A long, mostly hydrophobic helical surface with charged residues at its edges poses a particular problem: a binder has to cover the nonpolar side chains while placing its own polar groups near water or a partner. The target here is a BlaI/MecI/CopY family transcriptional regulator from Alicyclobacillaceae bacterium MYW30-H2.

Target sequence: MARRKDARSFHLNAEGIERVLGPLETEIMHIFWKNGELPIRDVQDLLLEKREISFNTVMTIIHRLAEKGLLQKKDRNKSSPYIPTKTKESFLAEISHDVTSVLIKDFGKFAVSQFVDILYEVDPSLLRELEKRIEKYK

Starting minibinder, 87 residues: SKSSFLRIIKTIRAFAEDEIEDAIEEAKDEEKRKLFKKLKKLLEDRFDEAEDAAEKDPDSKTGKMNFLTALFLVQFVFAVIEKFKNN

Here is the predicted structure of the unmutated complex.
């Protein structure tokens, strides 16, 4: 088995880099996940409650999120609202899986041990929940 | 490299904490709410350690180990939240 020389930095592949969201992209995705479908103007109105931002800037970011596959136009019309393509939970699961697959070979044994220790120290009933999930794989 | 690794940590953290906050607000009883607050604290502690290490050294083994632990906690917490949505 060949290992990567880069110690599994987060310069993985283009797909991994494309899934990284900046602060403003993250804020816009939260807006869509909480509100559902929205036209660009409404997203701008919500952002203006917290910061100064132009319509063109919001439009550019929404278009980038659509290119990343996180948003899509509902209709073909120019003023069509955008809608998230996947849930927040699904998006987070995909990123977490990708990162886990990079780190698990070198750090998995340590992280599993630490994870179990943390659950036990904080609330032993969480260990019972973990045991129930492990039973699925017997 | 520093910017990318730390940004990934912060992105996952923001979404994970938001999801747990939603679970706290939607909790049907005080026992569930207390559990979700406890889980939120667990996540905050691991993410704080991962971010601190990554800010000092983006190639830190400690940062990567804490981040992987945080990812295990995120996945476990979301499974717990899913279980309680229907109860």
């Amino acid at each position: 088995m060949a290992r990567r020389k880069d110690a599994r930095s987060f310069h993985l592949n283009a797909e991994g880099i494309e899934r990284v969201l900046g602060p403003l992209e993250t804020e816009i995705m939260h807006i869509f996940w909480k509100n559902g479908e929205l036209p660009i103007r409404d997203v701008q109105d919500l952002l203006l409650e917290k910061r100064e931002i132009s319509f063109n800037t919001v439009m550019t970011i929404i278009h980038r999120l659509a290119e990343k596959g996180l948003l899509q136009k509902k209709d073909r019309n120019k003023s069509s609202p955008y809608i998230p393509t996947k849930t927040k939970e699904s998006f987070l699961a995909e990123i977490s899986h990708d990162v886990t697959s990079v780190l698990i070979k070198d750090f998995g044994k340590f992280a599993v041990s630490q994870f179990v220790d943390i659950l036990y120290e904080v609330d032993p009933s969480l260990l019972r929940e973990l045991e129930k999930r492990i039973e699925k794989y017997k | 490299s520093k910017s990318s690794f730390l940004r990934i940590i912060k992105t996952i953290r923001a979404f994970a904490e938001d999801e747990i906050e939603d679970a706290i607000e939607e909790a049907k009883d005080e026992e569930k709410r207390k559990l979700f607050k406890k889980l939120k604290k667990l996540l905050e502690d691991r993410f704080d350690e991962a971010e601190d290490a990554a800010e000092k050294d983006p190639d830190s083994k400690t940062g990567k180990m804490n981040f992987l632990t945080a990812l295990f906690l995120v996945q476990f917490v979301f499974a717990v939240i899913e279980k309680f949505k229907n109860n």

All structures and binding outcomes here are computed predictions, with nothing measured. Mutations are always in the binder, and each design is built on and compared with the running best, initially the starting sequence.

## Design 1: S4G+F72Y+K83F

S4 has no steady contact, while on helix 3, F72 rests against target A111, V112 and F115, and K83 pairs with target E129. The design ranks far lower, and no reliable complex emerges. Burying a tyrosine hydroxyl in a nonpolar patch is a plausible cause, though it isn't isolated.

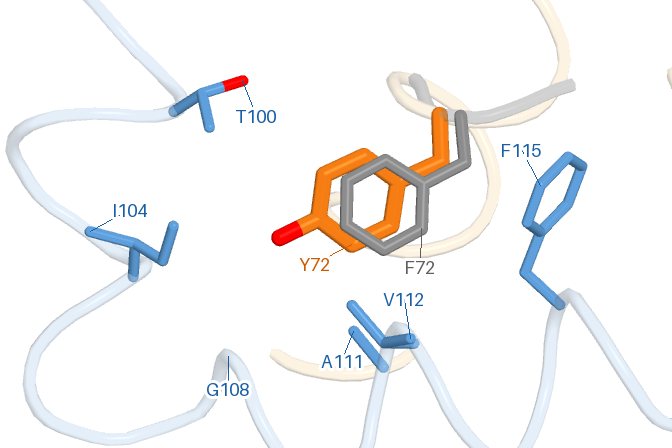
F72Y, with the old side chain gray, the new one orange, and target residues including A111, V112 and F115 blue. Throughout, dashed lines are the polar contacts of just the one model drawn; the text follows the consensus of the predictions, so the two can differ.

## Design 2: L35M+F67M+K83R

L35 on helix 2 grazes target D123 and L126, F67 touches target F10 and V99, and K83 pairs with target E129. Predicted binding is essentially unchanged, so the starting sequence stays. M35 settles against target L126, M67 shifts to target L103, and R83 keeps the salt bridge, suggesting that similar chemistry is tolerated here.

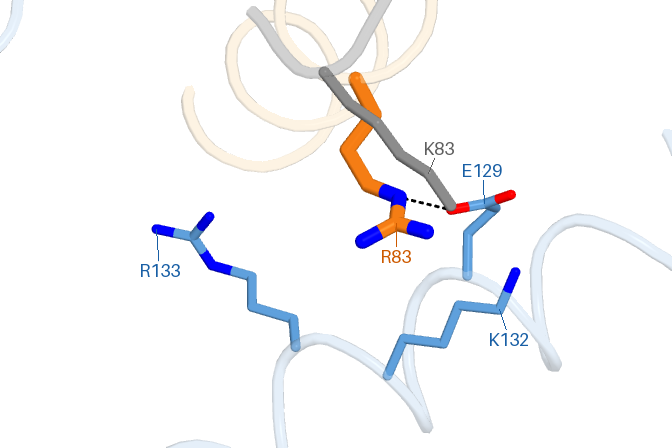
K83R beside target E129, K132 and R133.

## Design 3: I8V+K38F+F67V

I8 on helix 1 contacts target F10 and V20, K38 lies against target V122, and F67 covers target F10 and V99. The predicted loss is large. Neither valine reaches target F10, F38 only grazes V122, and binder L42 loses its packing. Shrinking two hydrophobic residues together may loosen the fit.

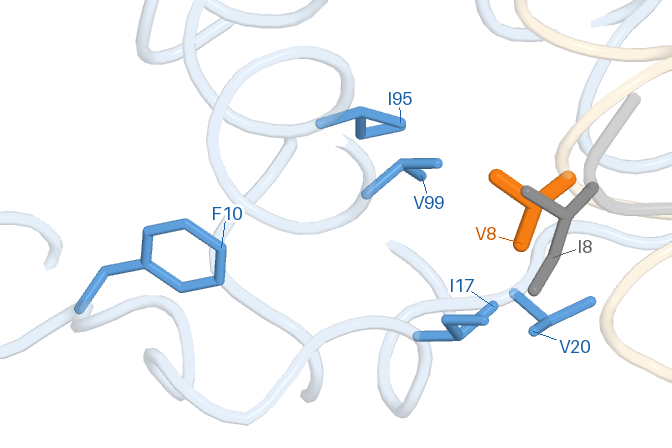
I8V near target F10, V20 and V99.

## Design 4: F5L+F67I+L71S

F5 and F67 share target F10, F67 also meets target V99, and L71 sits against target S96 and V99. This combination ranks lower. L5 keeps F10 and I67 keeps V99, but S71 touches only S96. Lost nonpolar surface in the middle of helix 3 probably contributes.

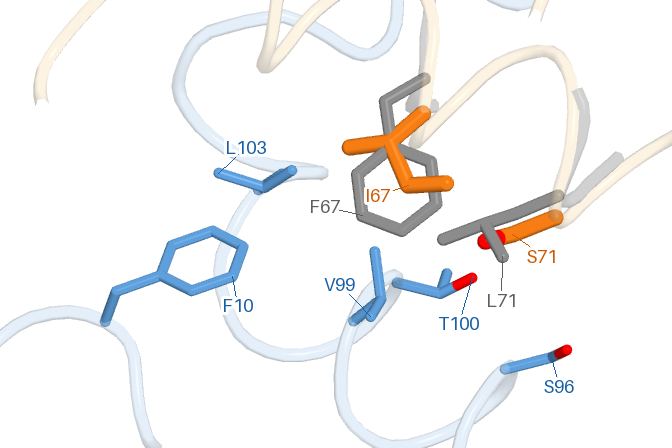
L71S+F67I with target F10, S96 and V99.

## Design 5: I8F+L68F+F72Y

I8 touches target F10 and V20; L68 nestles among target T100, L103, F107 and A111; F72 occupies the neighboring patch. Predicted binding is far weaker, with no dependable placement of the binder. Every replacement is larger, so crowding is a reasonable guess.

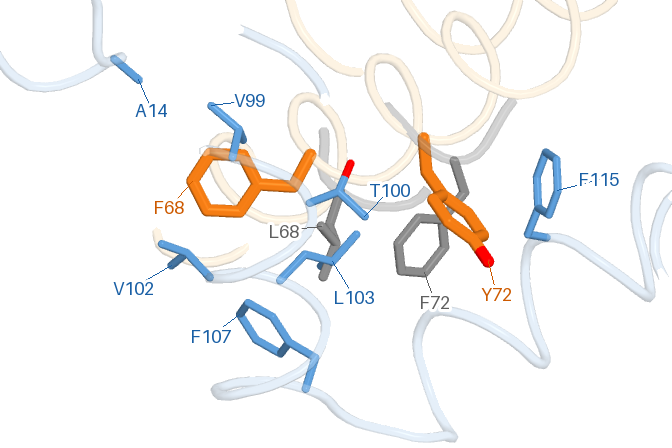
L68F+F72Y with target T100, L103, F107 and F115.

## Design 6: M65R+L68V+L71F

Along helix 3, M65 contacts target F107 and F110, L68 the patch around target L103, and L71 target S96 and V99. The result is a large predicted loss. The bound arrangement is uncertain, so added charge, a gap at 68 and extra bulk at 71 all remain possible causes.

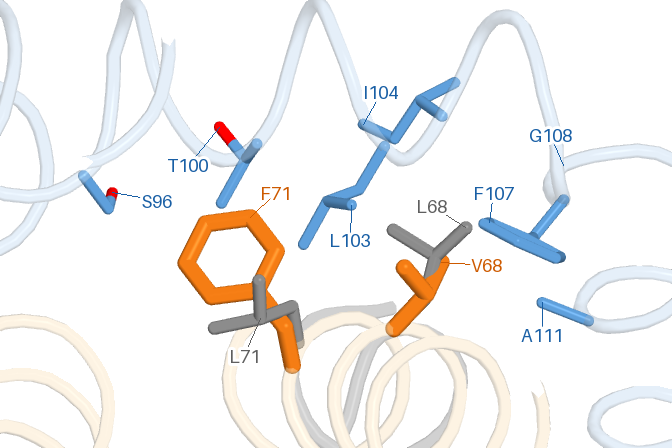
L68V+L71F with target S96, T100, L103 and F107.

## Design 7: T11M+M65I

T11 on helix 1 hydrogen-bonds to the backbone of target L21, and M65 lies against target F107 and F110. The design ranks higher, and both mutations enter the running best. M11 trades the hydrogen bond for packing against target V20, L21, F91 and I95, while I65 keeps both aromatic partners. Methionine's reach into that hydrophobic cluster is a likely explanation, although neither mutation is tested alone.

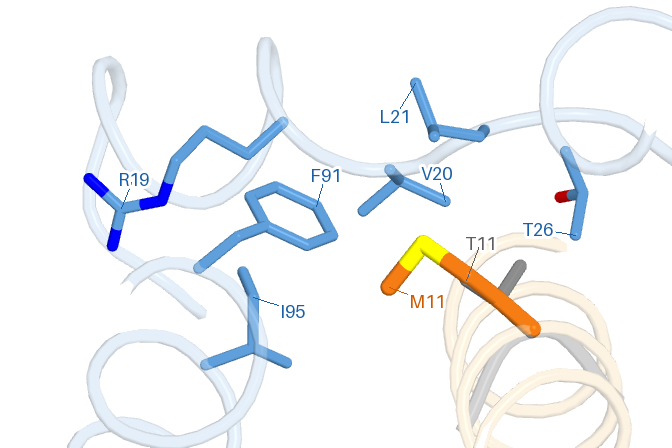
T11M among target V20, L21, F91 and I95.

## Design 8: L42I+F67Y+F76E

L42 touches target I118 and V122, F67 touches target V99, and F76 spans target F115, L119, L126, E129 and L130. Predicted binding is weaker. I42 keeps its partners, and Y67 only brushes target L103. E76 retains F115 and L119 and forms a salt bridge with target R133, which may not repay the cost of putting a carboxylate against nonpolar residues.

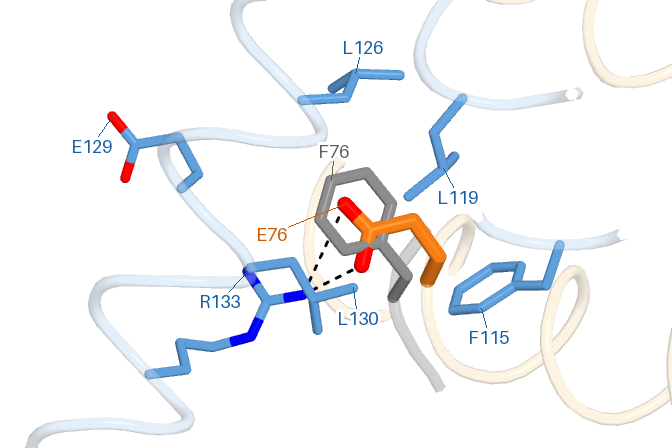
F76E with target F115, L119, L126 and R133.

## Design 9: I12E+L71S

I12 contacts target L92 and I95, and L71 contacts target V99. The pair ranks far lower. Both new side chains make only glancing contact, and binder F5 and I8 lose target F10. This stretch seems to need hydrophobic cover, which neither glutamate nor serine provides well.

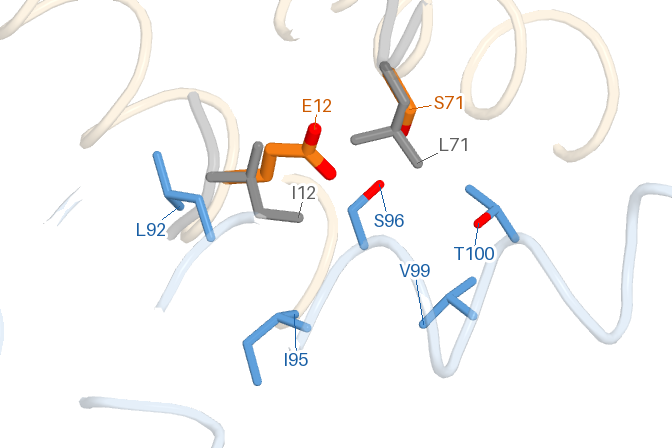
I12E+L71S facing target L92, I95, S96 and V99.

## Design 10: A14G+R46N+L68D

A14 skims target T26 and H30, R46 leans on target I118, and L68 fills the patch by target L103 and F107. A large predicted loss follows, without a trustworthy complex. Burying aspartate is probably costly, and glycine may also destabilize helix 1.

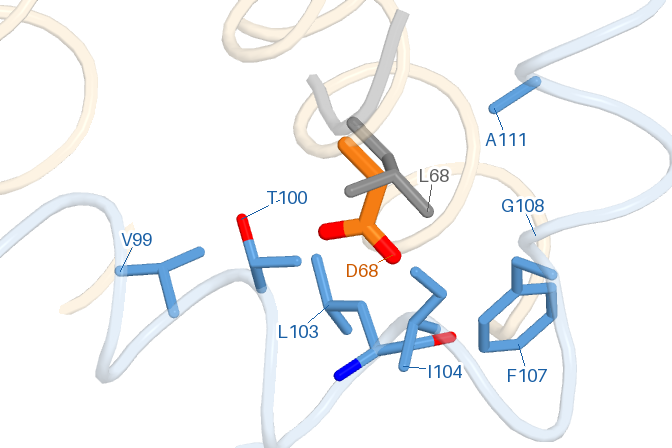
L68D, laid onto the earlier design's pose, with target T100, L103, F107 and A111.

## Design 11: F15R+D59N+F78M

F15 spreads across target T26, H30, W33, K88, F91 and L92. Loop residue D59 hydrogen-bonds to target S9, and F78 touches target L92. The design ranks lower. R15 contacts only target E89 and L92, while N59 and M78 have no steady partners. Leaving the target's aromatic cluster uncovered likely accounts for part of the drop.

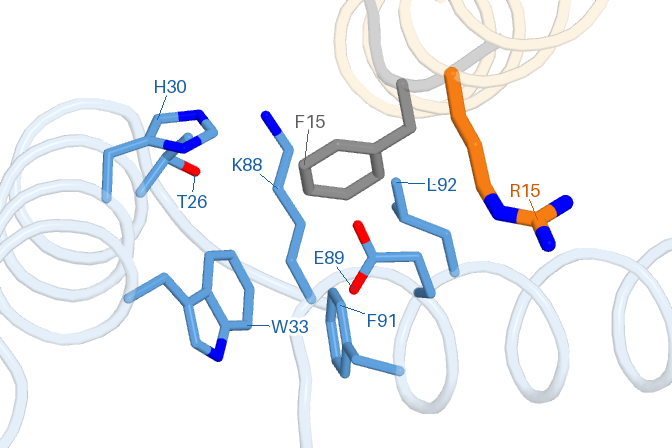
F15R with target H30, W33, E89, F91 and L92.

## Design 12: R7Q+D59H+K64A

R7 touches target V20, D59 bonds to target S9, and K64 lies along target L103 and F107. The ranking hardly moves, and nothing is carried forward. Q7 keeps V20, H59 brushes target F10 and H11, and A64 meets target F10 and F107. These charges and the loop hydrogen bond appear dispensable.

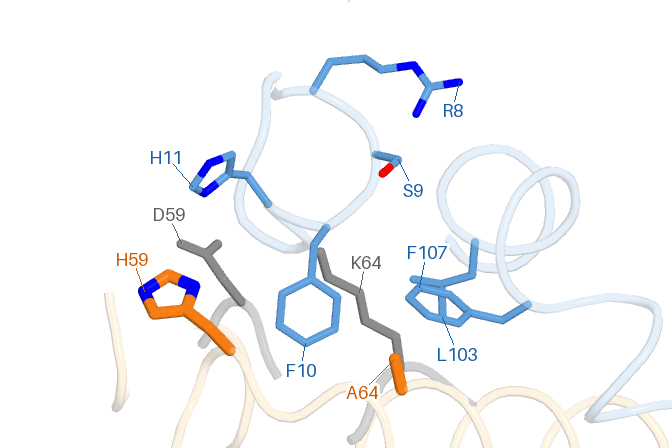
K64A+D59H near target S9, F10, H11 and F107.

## Design 13: K38L+I65L+F72V

K38 contacts target V122, I65 target F107 and F110, and F72 target A111, V112 and F115. Predicted binding is much weaker. L38 keeps its partner and L65 adds target A111 and Q114, but V72 retains only F115, and binder F76 loses target E129 and L130. The added packing apparently cannot make up for the missing ring.

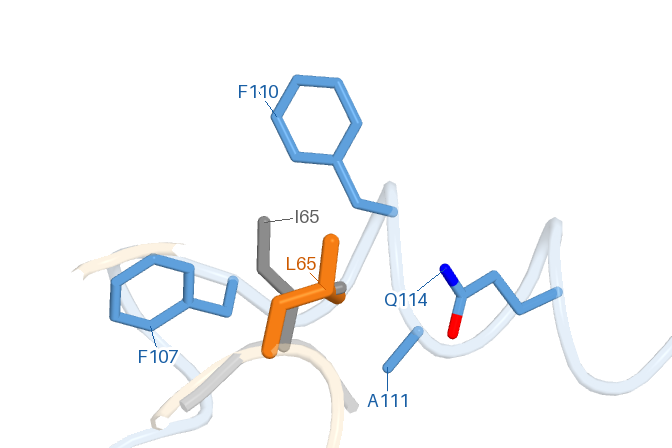
I65L with target F107, F110, A111 and Q114.

## Design 14: R46E+F72I

R46 rests on target I118, and F72 on target A111, V112 and F115. This design ranks far lower. E46 still touches I118, while I72 loses V112. A branched side chain may fill the ring's space poorly, but the modest contact changes don't fully explain the drop, and the charge reversal could contribute.

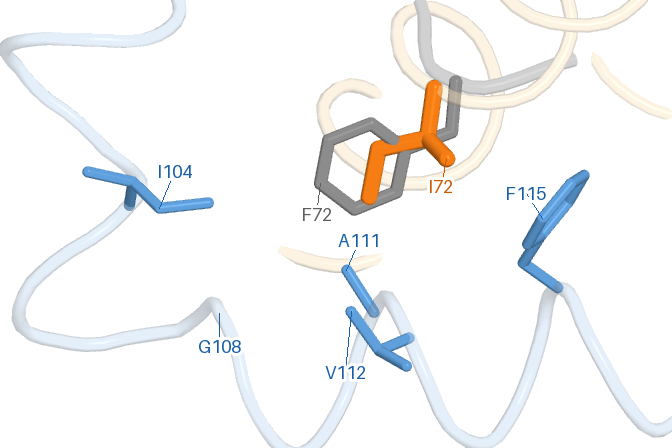
F72I with target A111, V112 and F115.

## Design 15: I12R+D18E

I12 sits against target L92 and I95, while D18 touches target H30 and pairs with target K88. The mutations bring a large predicted loss. R12 exchanges its packing for a hydrogen bond to target S96, and E18 keeps H30 but loses the salt bridge. As with glutamate earlier, a charge at 12 seems poorly suited to its nonpolar surroundings.

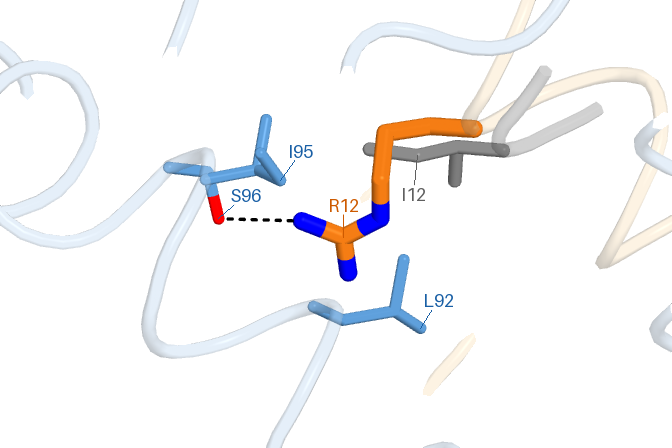
I12R beside target L92, I95 and S96.

## Design 16: I8L+N66S

I8 contacts target F10, L12 and V20, and N66 only grazes target Q114. Predicted binding is about the same, so the running best stands. L8 exchanges F10 for target V99, and S66 stays marginal. Leucine probably works because it preserves size and hydrophobicity.

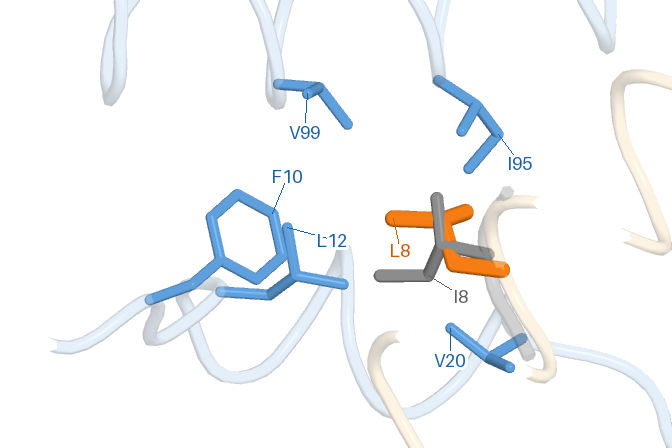
I8L among target F10, L12, V20 and V99.

## Design 17: R7Q+F15V+F78L

R7 touches target V20, F15 covers the cluster around target W33 and F91, and F78 touches target L92. The outcome is a predicted gain, and all three mutations join the running best. Q7 keeps V20, V15 keeps every partner except target T26, and L78 adds target A93.

Elsewhere, binder A16 meets target L92 as binder I12 leaves it, binder D22 pairs with target K88, and binder F72 reaches target I104. Smaller side chains that remain nonpolar, unlike the earlier arginine at 15, may let the helices seat better, but no single mutation can take the credit.

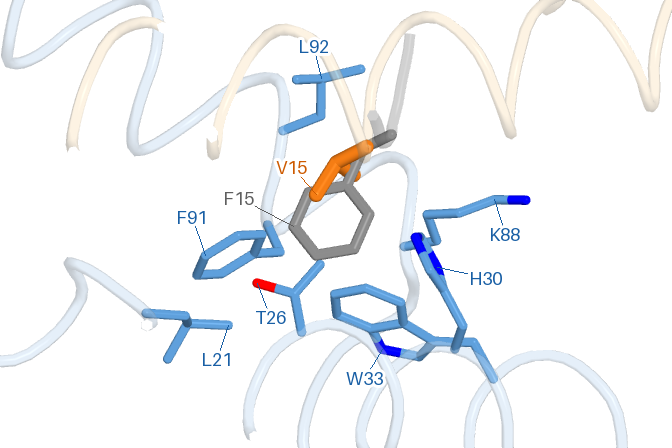
F15V with target H30, W33, K88, F91 and L92.

## Design 18: T69A+V74P

T69 hydrogen-bonds to target Q114 and touches target F115, while V74 contacts target L92. The design ranks far lower and yields no convincing complex. Proline probably disrupts helix 3, and alanine cannot make threonine's side-chain hydrogen bond.

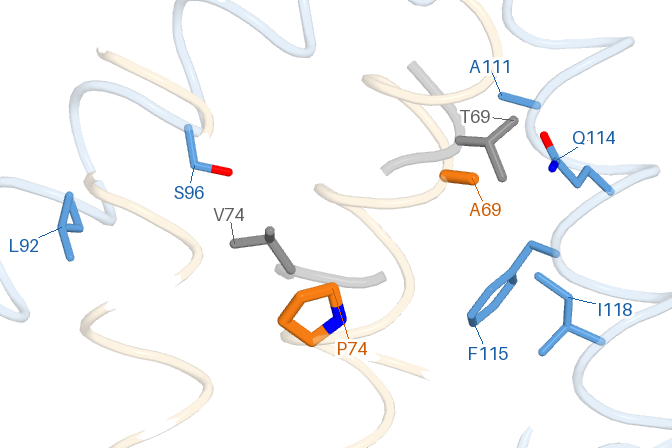
T69A+V74P with target L92, Q114 and F115.

## Design 19: E19V+F76L+K85R

E19 pairs with target K88 but sits near the like-charged target E89, which K85 grazes. F76 covers the patch around target L119. There is no clear predicted change, and the mutations are not kept. V19 loses the salt bridge but adds target L92, R85 pairs with E89, and L76 retains target F115, L119 and L126. Small gains and losses may cancel.

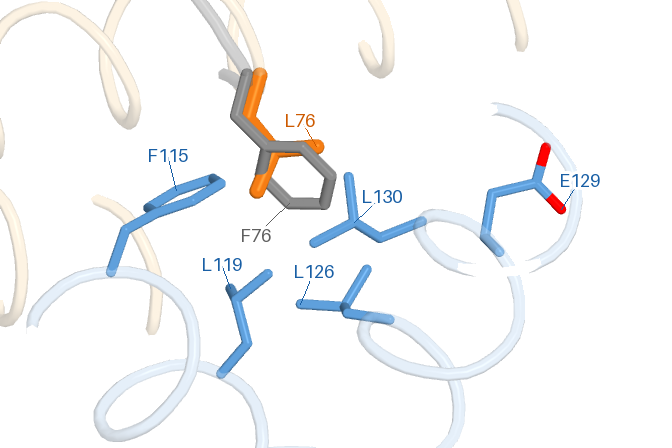
F76L with target F115, L119, L126 and L130.

## The overall best

Design 17 is the best overall. It carries R7Q+T11M+F15V+M65I+F78L, ranks far higher than the start and has a confidently predicted interface.

Final sequence: SKSSFLQIIKMIRAVAEDEIEDAIEEAKDEEKRKLFKKLKKLLEDRFDEAEDAAEKDPDSKTGKINFLTALFLVQFVLAVIEKFKNN

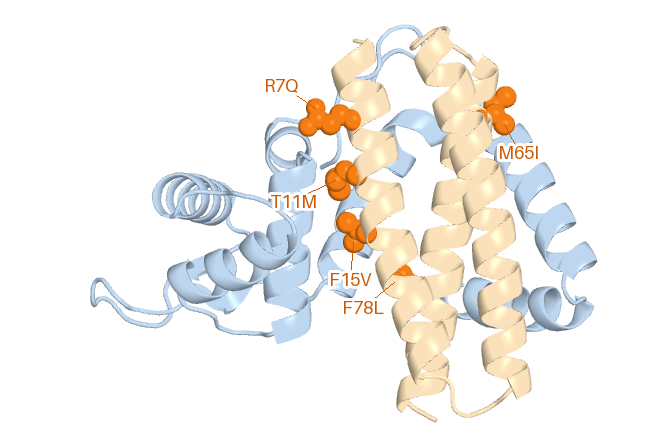
The final complex, with the target pale blue, the binder pale orange and side chains that differ from the start as orange spheres.

## What this target wants

The predictions favor a hydrophobic face built from binder helices 1 and 3, although the mutations come in groups, so individual preferences are inferred. On helix 3, they favor L68 against target L103 and F107, L71 against target V99, and F72 against target A111, V112 and F115. Every design that changes one of these ranks lower. Position 76 accepts phenylalanine or leucine.

On helix 1, they favor isoleucine or leucine at 8, methionine at 11, isoleucine at 12 and a compact valine at 15, together with leucine at 78 on helix 3. In the model, binder D18, E19 and D22 pair with target K88, and binder T69 hydrogen-bonds to target Q114. Binder positions 7, 59, 64 and 66 look more forgiving.

The changes to avoid, by these predictions, are charges at 12, 15, 68 or 76, serine at 71, resizing 68 or 72, and proline within helix 3. A new salt bridge or hydrogen bond does not appear to compensate for uncovering this target's hydrophobic surface.